The target is an acyl carrier protein from Cyanophyceae.

Target sequence: MSIEKVMSSLRTILIDLGIPEELIDLDSYLYQDLQLDSLEIVELSLALKRQMGIKVKLETRQDKTLAEVCSLIESAISTKIEEIDVMSP

Starting nanobody, numbered sequentially along the chain: QVQLVESGGGLVQAGGTLKLSCAASGSISSMAVLAWYRQAPGKQRELVASITSRGTTRYADSVKGRFTISKDNAENTLYLRMNSLKPEDTAVYYCKAVLSIRRSGDEYWGQGTQVTVSS

Backbone model:
Amino acid sequence: MSIEKVMSSLRTILIDLGIPEELIDLDSYLYQDLQLDSLEIVELSLALKRQMGIKVKLETRQDKTLAEVCSLIESAISTKIEEIDVMSP
Amino acid sequence: QVQLVESGGGLVQAGGTLKLSCAASGSISSMAVLAWYRQAPGKQRELVASITSRGTTRYADSVKGRFTISKDNAENTLYLRMNSLKPEDTAVYYCKAVLSIRRSGDEYWGQGTQVTVSS
């Protein structure tokens, strides 16, 4: 999945969580700009698991940009695809 | 409730400069995000620029390098400085304020100001 498709999916999830579209950009920080608290970070992680089937740990001491989150999502998708291929009958 | 009033629009030749103002009836220092949108005839309203309470700015690709969003918390005023104007910038420009990130019903719009760029 391309970075553009990952960002598009992430944008949809963030809008569904109530984040104003004006704040959603690759340079936006989760804590500083989007002002997510620890519970909302968990909600975002659960939405990623539900909608994309991936596990991404976003609860960190260091703030992350949405670009960095997209990189984490992309890596998790690649790992999931590799696991599915190994488990094929 | 917040009232927003835009001013500074008008007719300008291509290559010209305009500065739009949006006066707010309440304090803007705590508003989550302030933004400028525009709508040309027959087109959907589009985001032009935004500025957060912390001062982080974002621009549409079509205006990057030409437009500058800013705010003056003491005067409760949002600005858009538009340089190197092009005919395709012709539109009604709207000011938007979002008071809280989590309360989607807490957004306010101005009435708009017309910007016309002649070739």

All structures and outcomes here come from computed predictions, and none has been measured.

How does the R54Y, R102E mutant compare with the starting nanobody in predicted affinity? Arg54, in the binder's CDR2, lies against the target's Gln32 and hydrogen-bonds to it. Arg102, in CDR3, only grazes the target's Gly18 and Glu40.

Result: It falls short, and the starting design remains the incumbent, the best so far. The mutant cannot be placed reliably. Removing positive charge and adding a carboxylate near the target's Glu40 probably suits this acidic surface poorly.

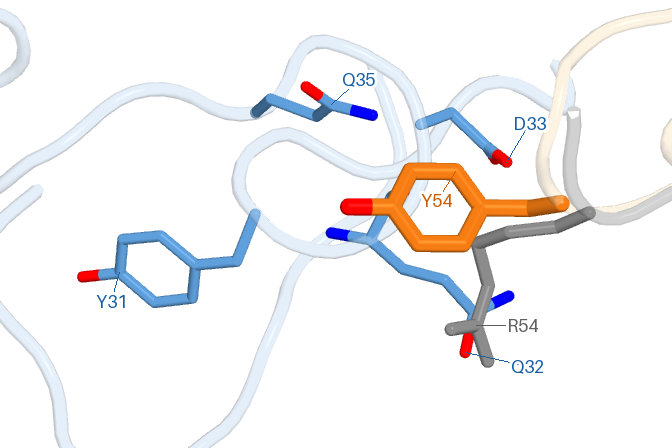
R54Y is overlaid on the earlier pose near the target's Gln32 and Asp33, with the old side chain gray, the new one orange and target residues blue. Here and below, any dashes link polar atoms that lie close in one sampled model; a bond that most other predictions lack is treated as absent in the text.

What does R54K do to predicted affinity? It replaces the arginine that hydrogen-bonds to the target's Gln32.

Result: It leaves it about the same, and the incumbent stays. The mutant's position is uncertain, but lysine keeps the positive charge, which may be why it is tolerated.

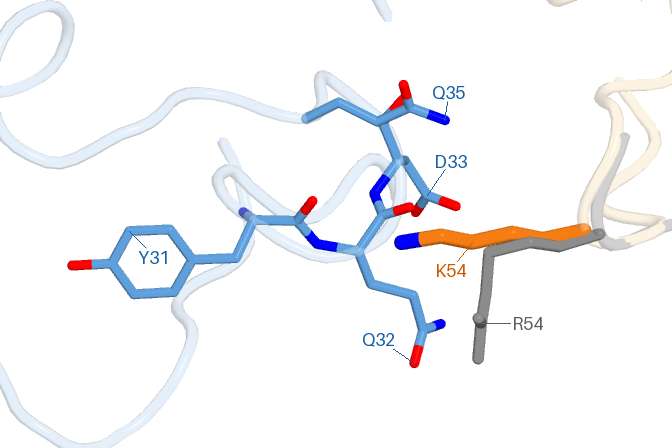
R54K is overlaid on the earlier pose beside the target's Tyr31, Gln32, Asp33 and Gln35.

Do R54T, T56Y and R102S together weaken or strengthen the modelled association? In CDR2, Arg54 meets the target's Gln32 and Thr56 brushes its Asp33. The binder's Arg102 sits at the edge of the interface.

Result: They weaken it and are dropped. No dependable binding geometry emerges. Losing both arginines may reduce attraction to the acidic target, though the bulky tyrosine could also contribute.

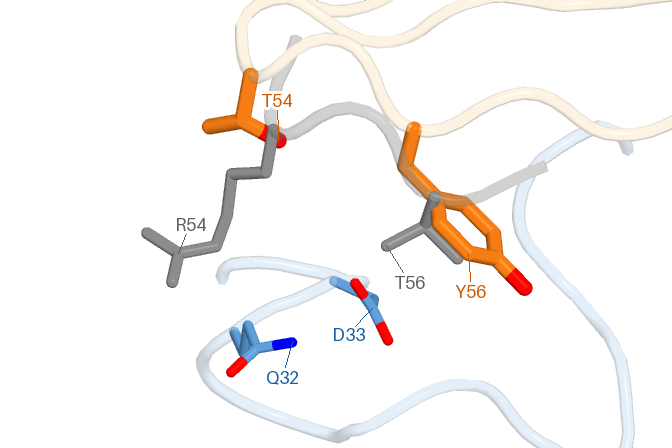
R54T and T56Y are shown with the target's Gln32 and Asp33.

Should the V33I, R54K, R103P mutant be prioritized? Val33, in CDR1, rests on the target's Glu22 and Leu23. The binder's Arg54 bonds to target Gln32, while Arg103, in CDR3, has no lasting contact.

Result: Yes, predicted binding rises, and this becomes the incumbent with all three changes. Ile33 keeps the valine's contacts and also reaches the target's Pro20. Neither Lys54 nor Pro103 holds a consistent contact. Elsewhere, the binder's Tyr37 settles against target Glu21, and its Arg58 hydrogen-bonds to Ser28 and leaves the like-charged Arg11, while its Ile101 loses Leu34. Fuller nonpolar packing and a stiffer CDR3 may both help, but the credit cannot be divided.

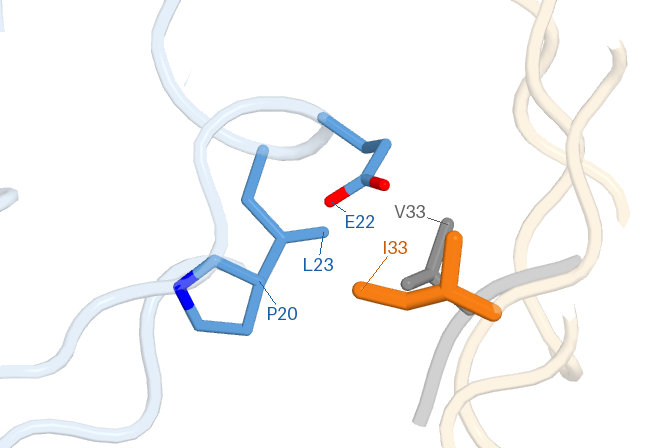
V33I is shown with the target's Pro20, Glu22 and Leu23.

How does the I33P, R58F, V98S mutant compare with the incumbent? Ile33 covers the target's Pro20, Glu22 and Leu23. Arg58, in CDR2, now forms a salt bridge with target Asp27 and a hydrogen bond to Ser28. Val98, in CDR3, stays clear of the target.

Result: Its predicted affinity falls far short, and it is discarded. Its placement is unresolved. Phenylalanine cannot form the salt bridge, and proline may distort the backbone at the end of CDR1, so either could be responsible.

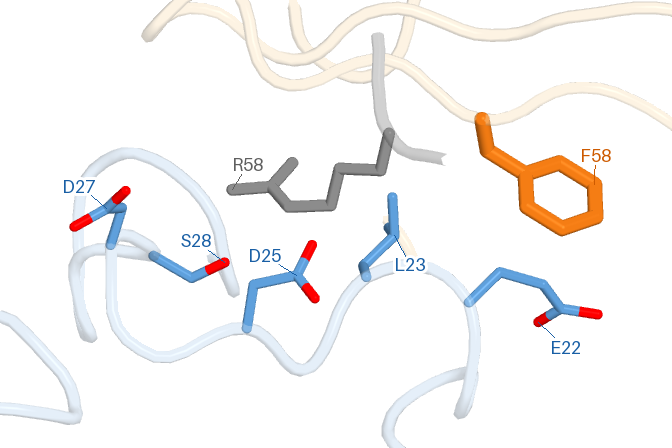
R58F is shown with the target's Glu22, Leu23, Asp25, Asp27 and Ser28.

What do K54L, R58N and R102A do to predicted affinity? Lys54 has no regular partner, and Arg58 engages the target's Asp27 and Ser28. In this incumbent, Arg102 forms salt bridges with the target's Asp37 and Glu40 and hydrogen-bonds to its Gln35 backbone.

Result: They lower it sharply, and the incumbent stays. The mutant finds no clear seat on the target. Each change removes a positive charge, and the lost arginine salt bridges are the likeliest cost.

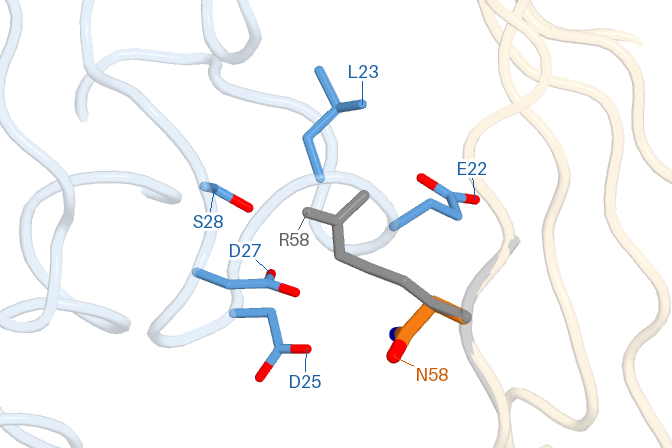
R58N is overlaid on the earlier pose near the target's Asp25, Asp27 and Ser28.

Do R58H, V98I and S104G weaken or strengthen the modelled association? Arg58 pairs with the target's Asp27 and Ser28. In CDR3, Val98 makes no sustained contact and Ser104 skims the target's Gly18.

Result: They weaken it and are not kept. The arrangement of the complex is uncertain. Histidine, shorter and mostly neutral, is probably a poor partner for the aspartate, and glycine may loosen the loop.

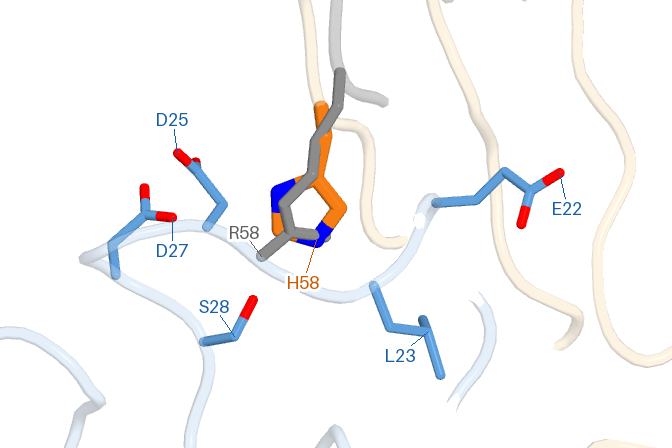
R58H is shown with the target's Leu23, Asp25, Asp27 and Ser28.

Should the T52G, I101H mutant be prioritized? Thr52, in CDR2, has only a light contact with the target's Leu23. Ile101, in CDR3, nestles against the target's Pro20, Leu23 and Gln35.

Result: No, predicted binding falls steeply, and the incumbent stays. No trustworthy pose is found. A polar ring plausibly fits this largely nonpolar patch badly, although the glycine could also unsettle CDR2.

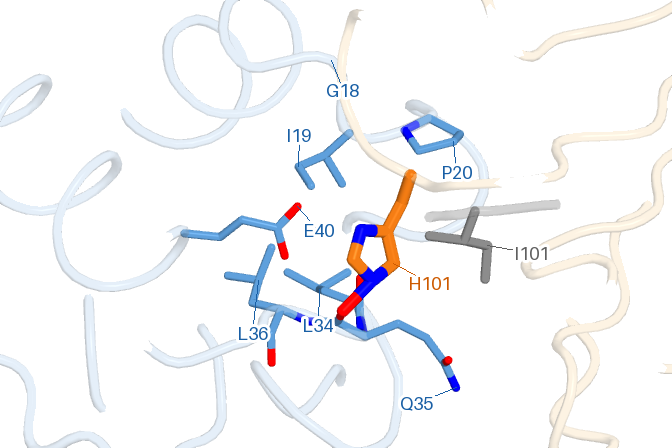
I101H is shown among the target's Ile19, Pro20, Leu34 and Gln35.

How does the S50F, R102N mutant compare with the incumbent? Ser50, in CDR2, sits against the target's Glu22. The binder's Arg102 engages target Asp37, Glu40 and the Gln35 backbone.

Result: It is predicted to bind far less well and is set aside. Where it would sit is unclear. Phenylalanine may crowd the target's Glu22, while asparagine has no charge to offer the acidic pair.

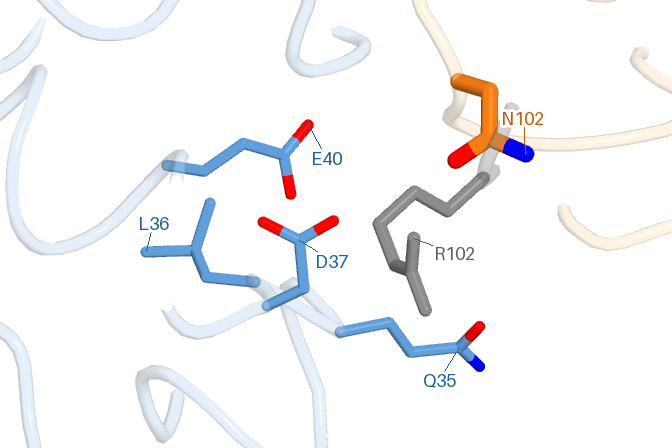
R102N is overlaid on the earlier pose beside the target's Gln35, Leu36, Asp37 and Glu40.

What does S50Y do to predicted affinity? The small serine it replaces lies against the target's Glu22.

Result: It lowers it, so the serine stays. Tyr50 touches the target's Leu23 as well as Glu22, and the binder's Arg102 picks up Ile19 and the Leu17 backbone. However, the binder's Tyr37 no longer rests on target Glu21, and its Arg102 loses the Asp37 salt bridge. The large ring seems to shift the interface, and the new contacts do not compensate.

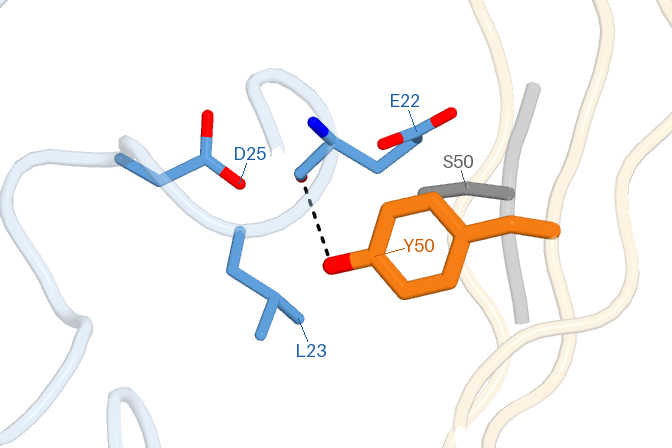
S50Y is shown with the target's Glu22, Leu23 and Asp25.

Does R58K weaken or strengthen the modelled association? The arginine has a salt bridge to the target's Asp27 and a hydrogen bond to its Ser28.

Result: It does neither to any real degree, and the incumbent keeps Arg58. Lys58 retains the bond to target Ser28 and pairs with Asp25 instead of Asp27, while the binder's Arg102 loses Asp37. With several acids nearby, a long, positive side chain seems to matter more than its exact partner.

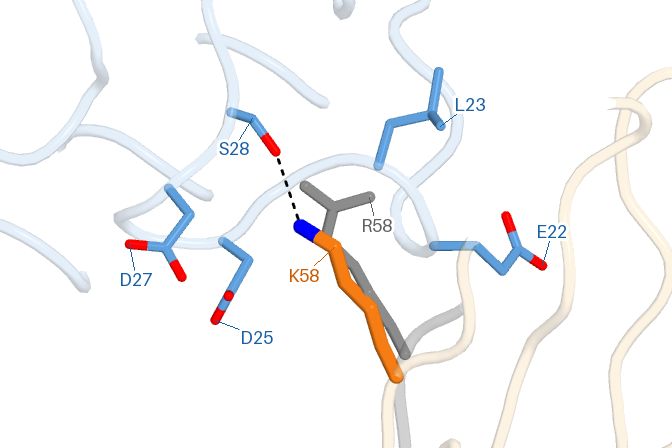
R58K is shown with the target's Asp25, Asp27 and Ser28.

Should the I33V, K96R, R102H mutant be prioritized? Ile33 spans the target's Pro20, Glu22 and Leu23. Lys96, at the base of CDR3, forms a salt bridge with target Glu22, and Arg102 does so with Asp37 and Glu40.

Result: No, predicted binding falls, and the incumbent stays. The pose is too uncertain to read. Valine may give up the reach to target Pro20, histidine largely forfeits the charge, and arginine may fit around Glu22 differently from lysine.

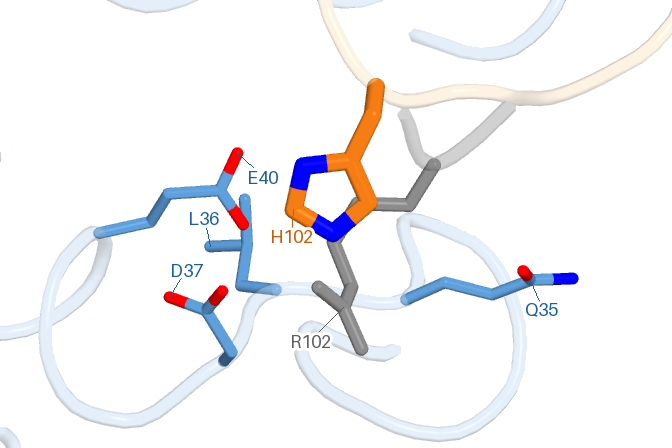
R102H is shown with the target's Gln35, Leu36, Asp37 and Glu40.

How does the mutant with V98S alone compare with the incumbent? The binder's Val98 has no stable contact with the target.

Result: It outperforms it in predicted affinity and becomes the incumbent. Ser98 makes no firm contact either. Elsewhere, the binder's Leu47 meets target Glu21, its Arg58 meets Leu23, and its Lys64 forms a salt bridge with Asp25. Its Lys96 lies less snugly against Glu22, and its Arg102 loses the Asp37 salt bridge. The benefit is presumably indirect, perhaps through the shape of CDR3. This change was also in the mutant with I33P and R58F, which suggests those companions caused that large drop.

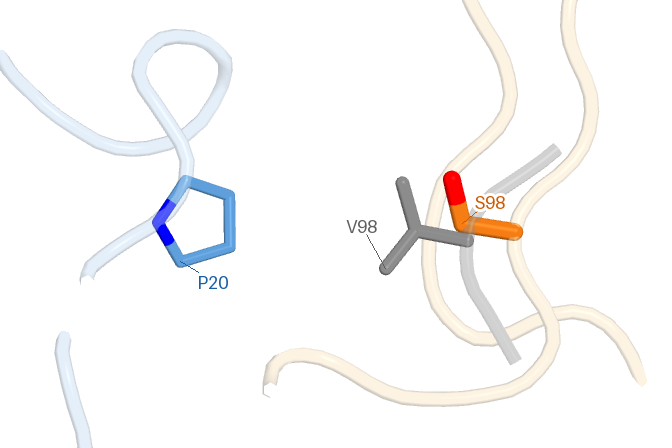
V98S is shown with the target's Pro20.

What do P103A and E107V do to predicted affinity? In CDR3, Pro103 now leans on the target's Gly18, while Glu107 has no persistent partner.

Result: They raise it, and both pass into the new incumbent. Ala103 stays against target Gly18 and adds a backbone-to-backbone hydrogen bond, and the binder's Arg102 gains contact with Ile19. Alanine has the backbone NH that proline lacks, which may enable that bond. Val107 remains off the interface, but removing a negative charge could also help against an acidic target.

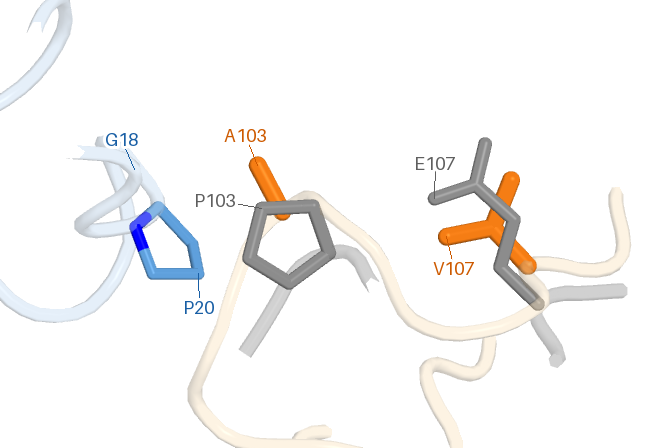
P103A and E107V are shown with the target's Gly18 and Pro20.

Do S50R, I101M and A103Y weaken or strengthen the modelled association? Ser50 now hydrogen-bonds to the backbone of the target's Glu22. Ile101 rests on target Leu23 and Gln35, and Ala103 bonds to Gly18.

Result: They weaken it greatly and are dropped. The mutant has no well-defined pose. All three side chains are longer, so crowding is a plausible cause, one that the added positive charge does not overcome.

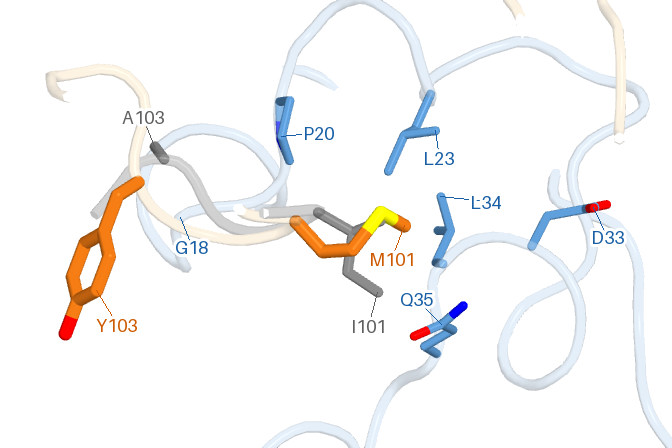
I101M and A103Y are shown with the target's Gly18, Pro20, Leu23 and Gln35.

Should the A32H, L99E mutant be prioritized? Neither Ala32 in CDR1 nor Leu99 in CDR3 keeps contact with the target.

Result: No, predicted binding falls heavily, and the incumbent stays. The mutant cannot be positioned with confidence, and the contacts do not explain the loss. These residues may support the loops, or the acidic target may repel the glutamate.

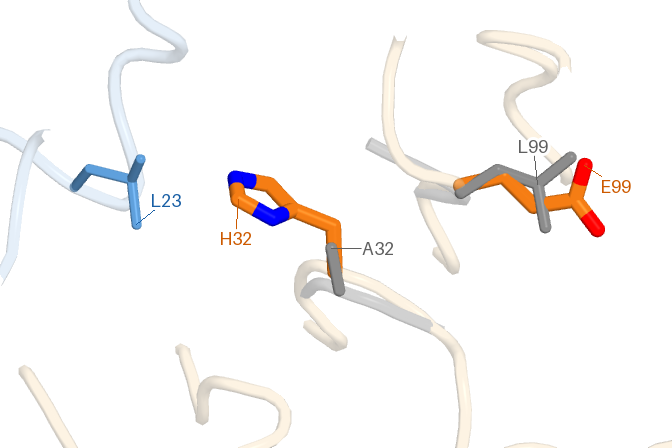
A32H and L99E are overlaid on the earlier pose with the target's Leu23.

How does the S50D, I101T mutant compare with the incumbent? Ser50 bonds to the backbone of the target's Glu22, and Ile101 lies on its Leu23 and Gln35.

Result: It falls far short in predicted affinity and is not kept. No reliable complex emerges. Aspartate would put a negative charge beside the target's Glu22, and threonine offers its Leu23 less nonpolar surface.

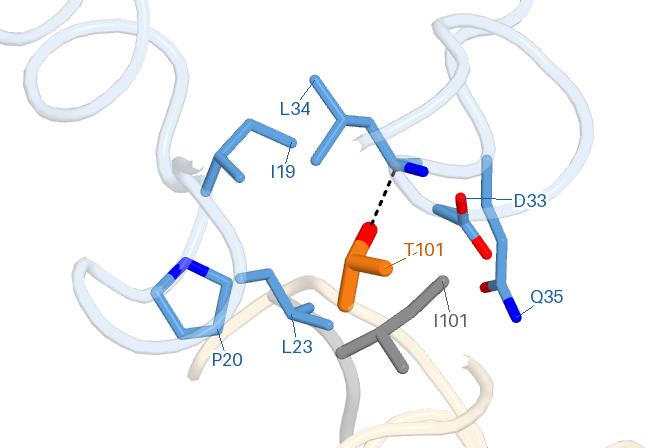
I101T is shown with the target's Ile19, Pro20, Leu23, Leu34 and Gln35.

The best design overall carries V33I, R54K, V98S, R103A (by way of proline) and E107V. It is predicted to bind far better than the start, with moderate confidence in the modelled interface.

Final nanobody: QVQLVESGGGLVQAGGTLKLSCAASGSISSMAILAWYRQAPGKQRELVASITSKGTTRYADSVKGRFTISKDNAENTLYLRMNSLKPEDTAVYYCKASLSIRASGDVYWGQGTQVTVSS

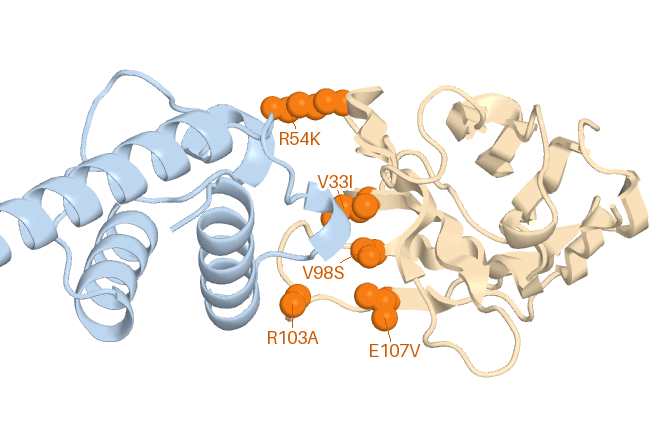
The whole final complex is shown, with the target pale blue, the binder pale orange and the side chains that differ from the start as orange spheres.

The predictions favor a binder that surrounds the target's helical Glu21, Glu22 and Leu23. The binder's framework residues Tyr37 and Leu47 lie against the glutamates, with Tyr37 hydrogen-bonding to them. Its Lys96 supplies a salt bridge to Glu22, and a small, neutral Ser50 bonds to that residue's backbone. Branched nonpolar side chains, the binder's Ile33 and Ile101, cover target Leu23 and reach Pro20 and Gln35 respectively.

On the flanks, the predictions favor long, positive side chains. The binder's Arg58 ends up paired with the target's Asp27 and Asp33, and lysine did about as well there when tried. Its Arg102 pairs with target Glu40 and bonds to the backbone of Leu34 and Gln35. In CDR3, serine is favored over valine at 98, and alanine at 103 allows a backbone bond to target Gly18.

The predictions argue against bulk or negative charge at binder position 50, losing the positive charge at 58 or 102, replacing Ile101, and adding acidic residues to the loops. Apart from the cost of tyrosine at 50, these cautions rest on mutants with several changes, so they are less certain for any one position.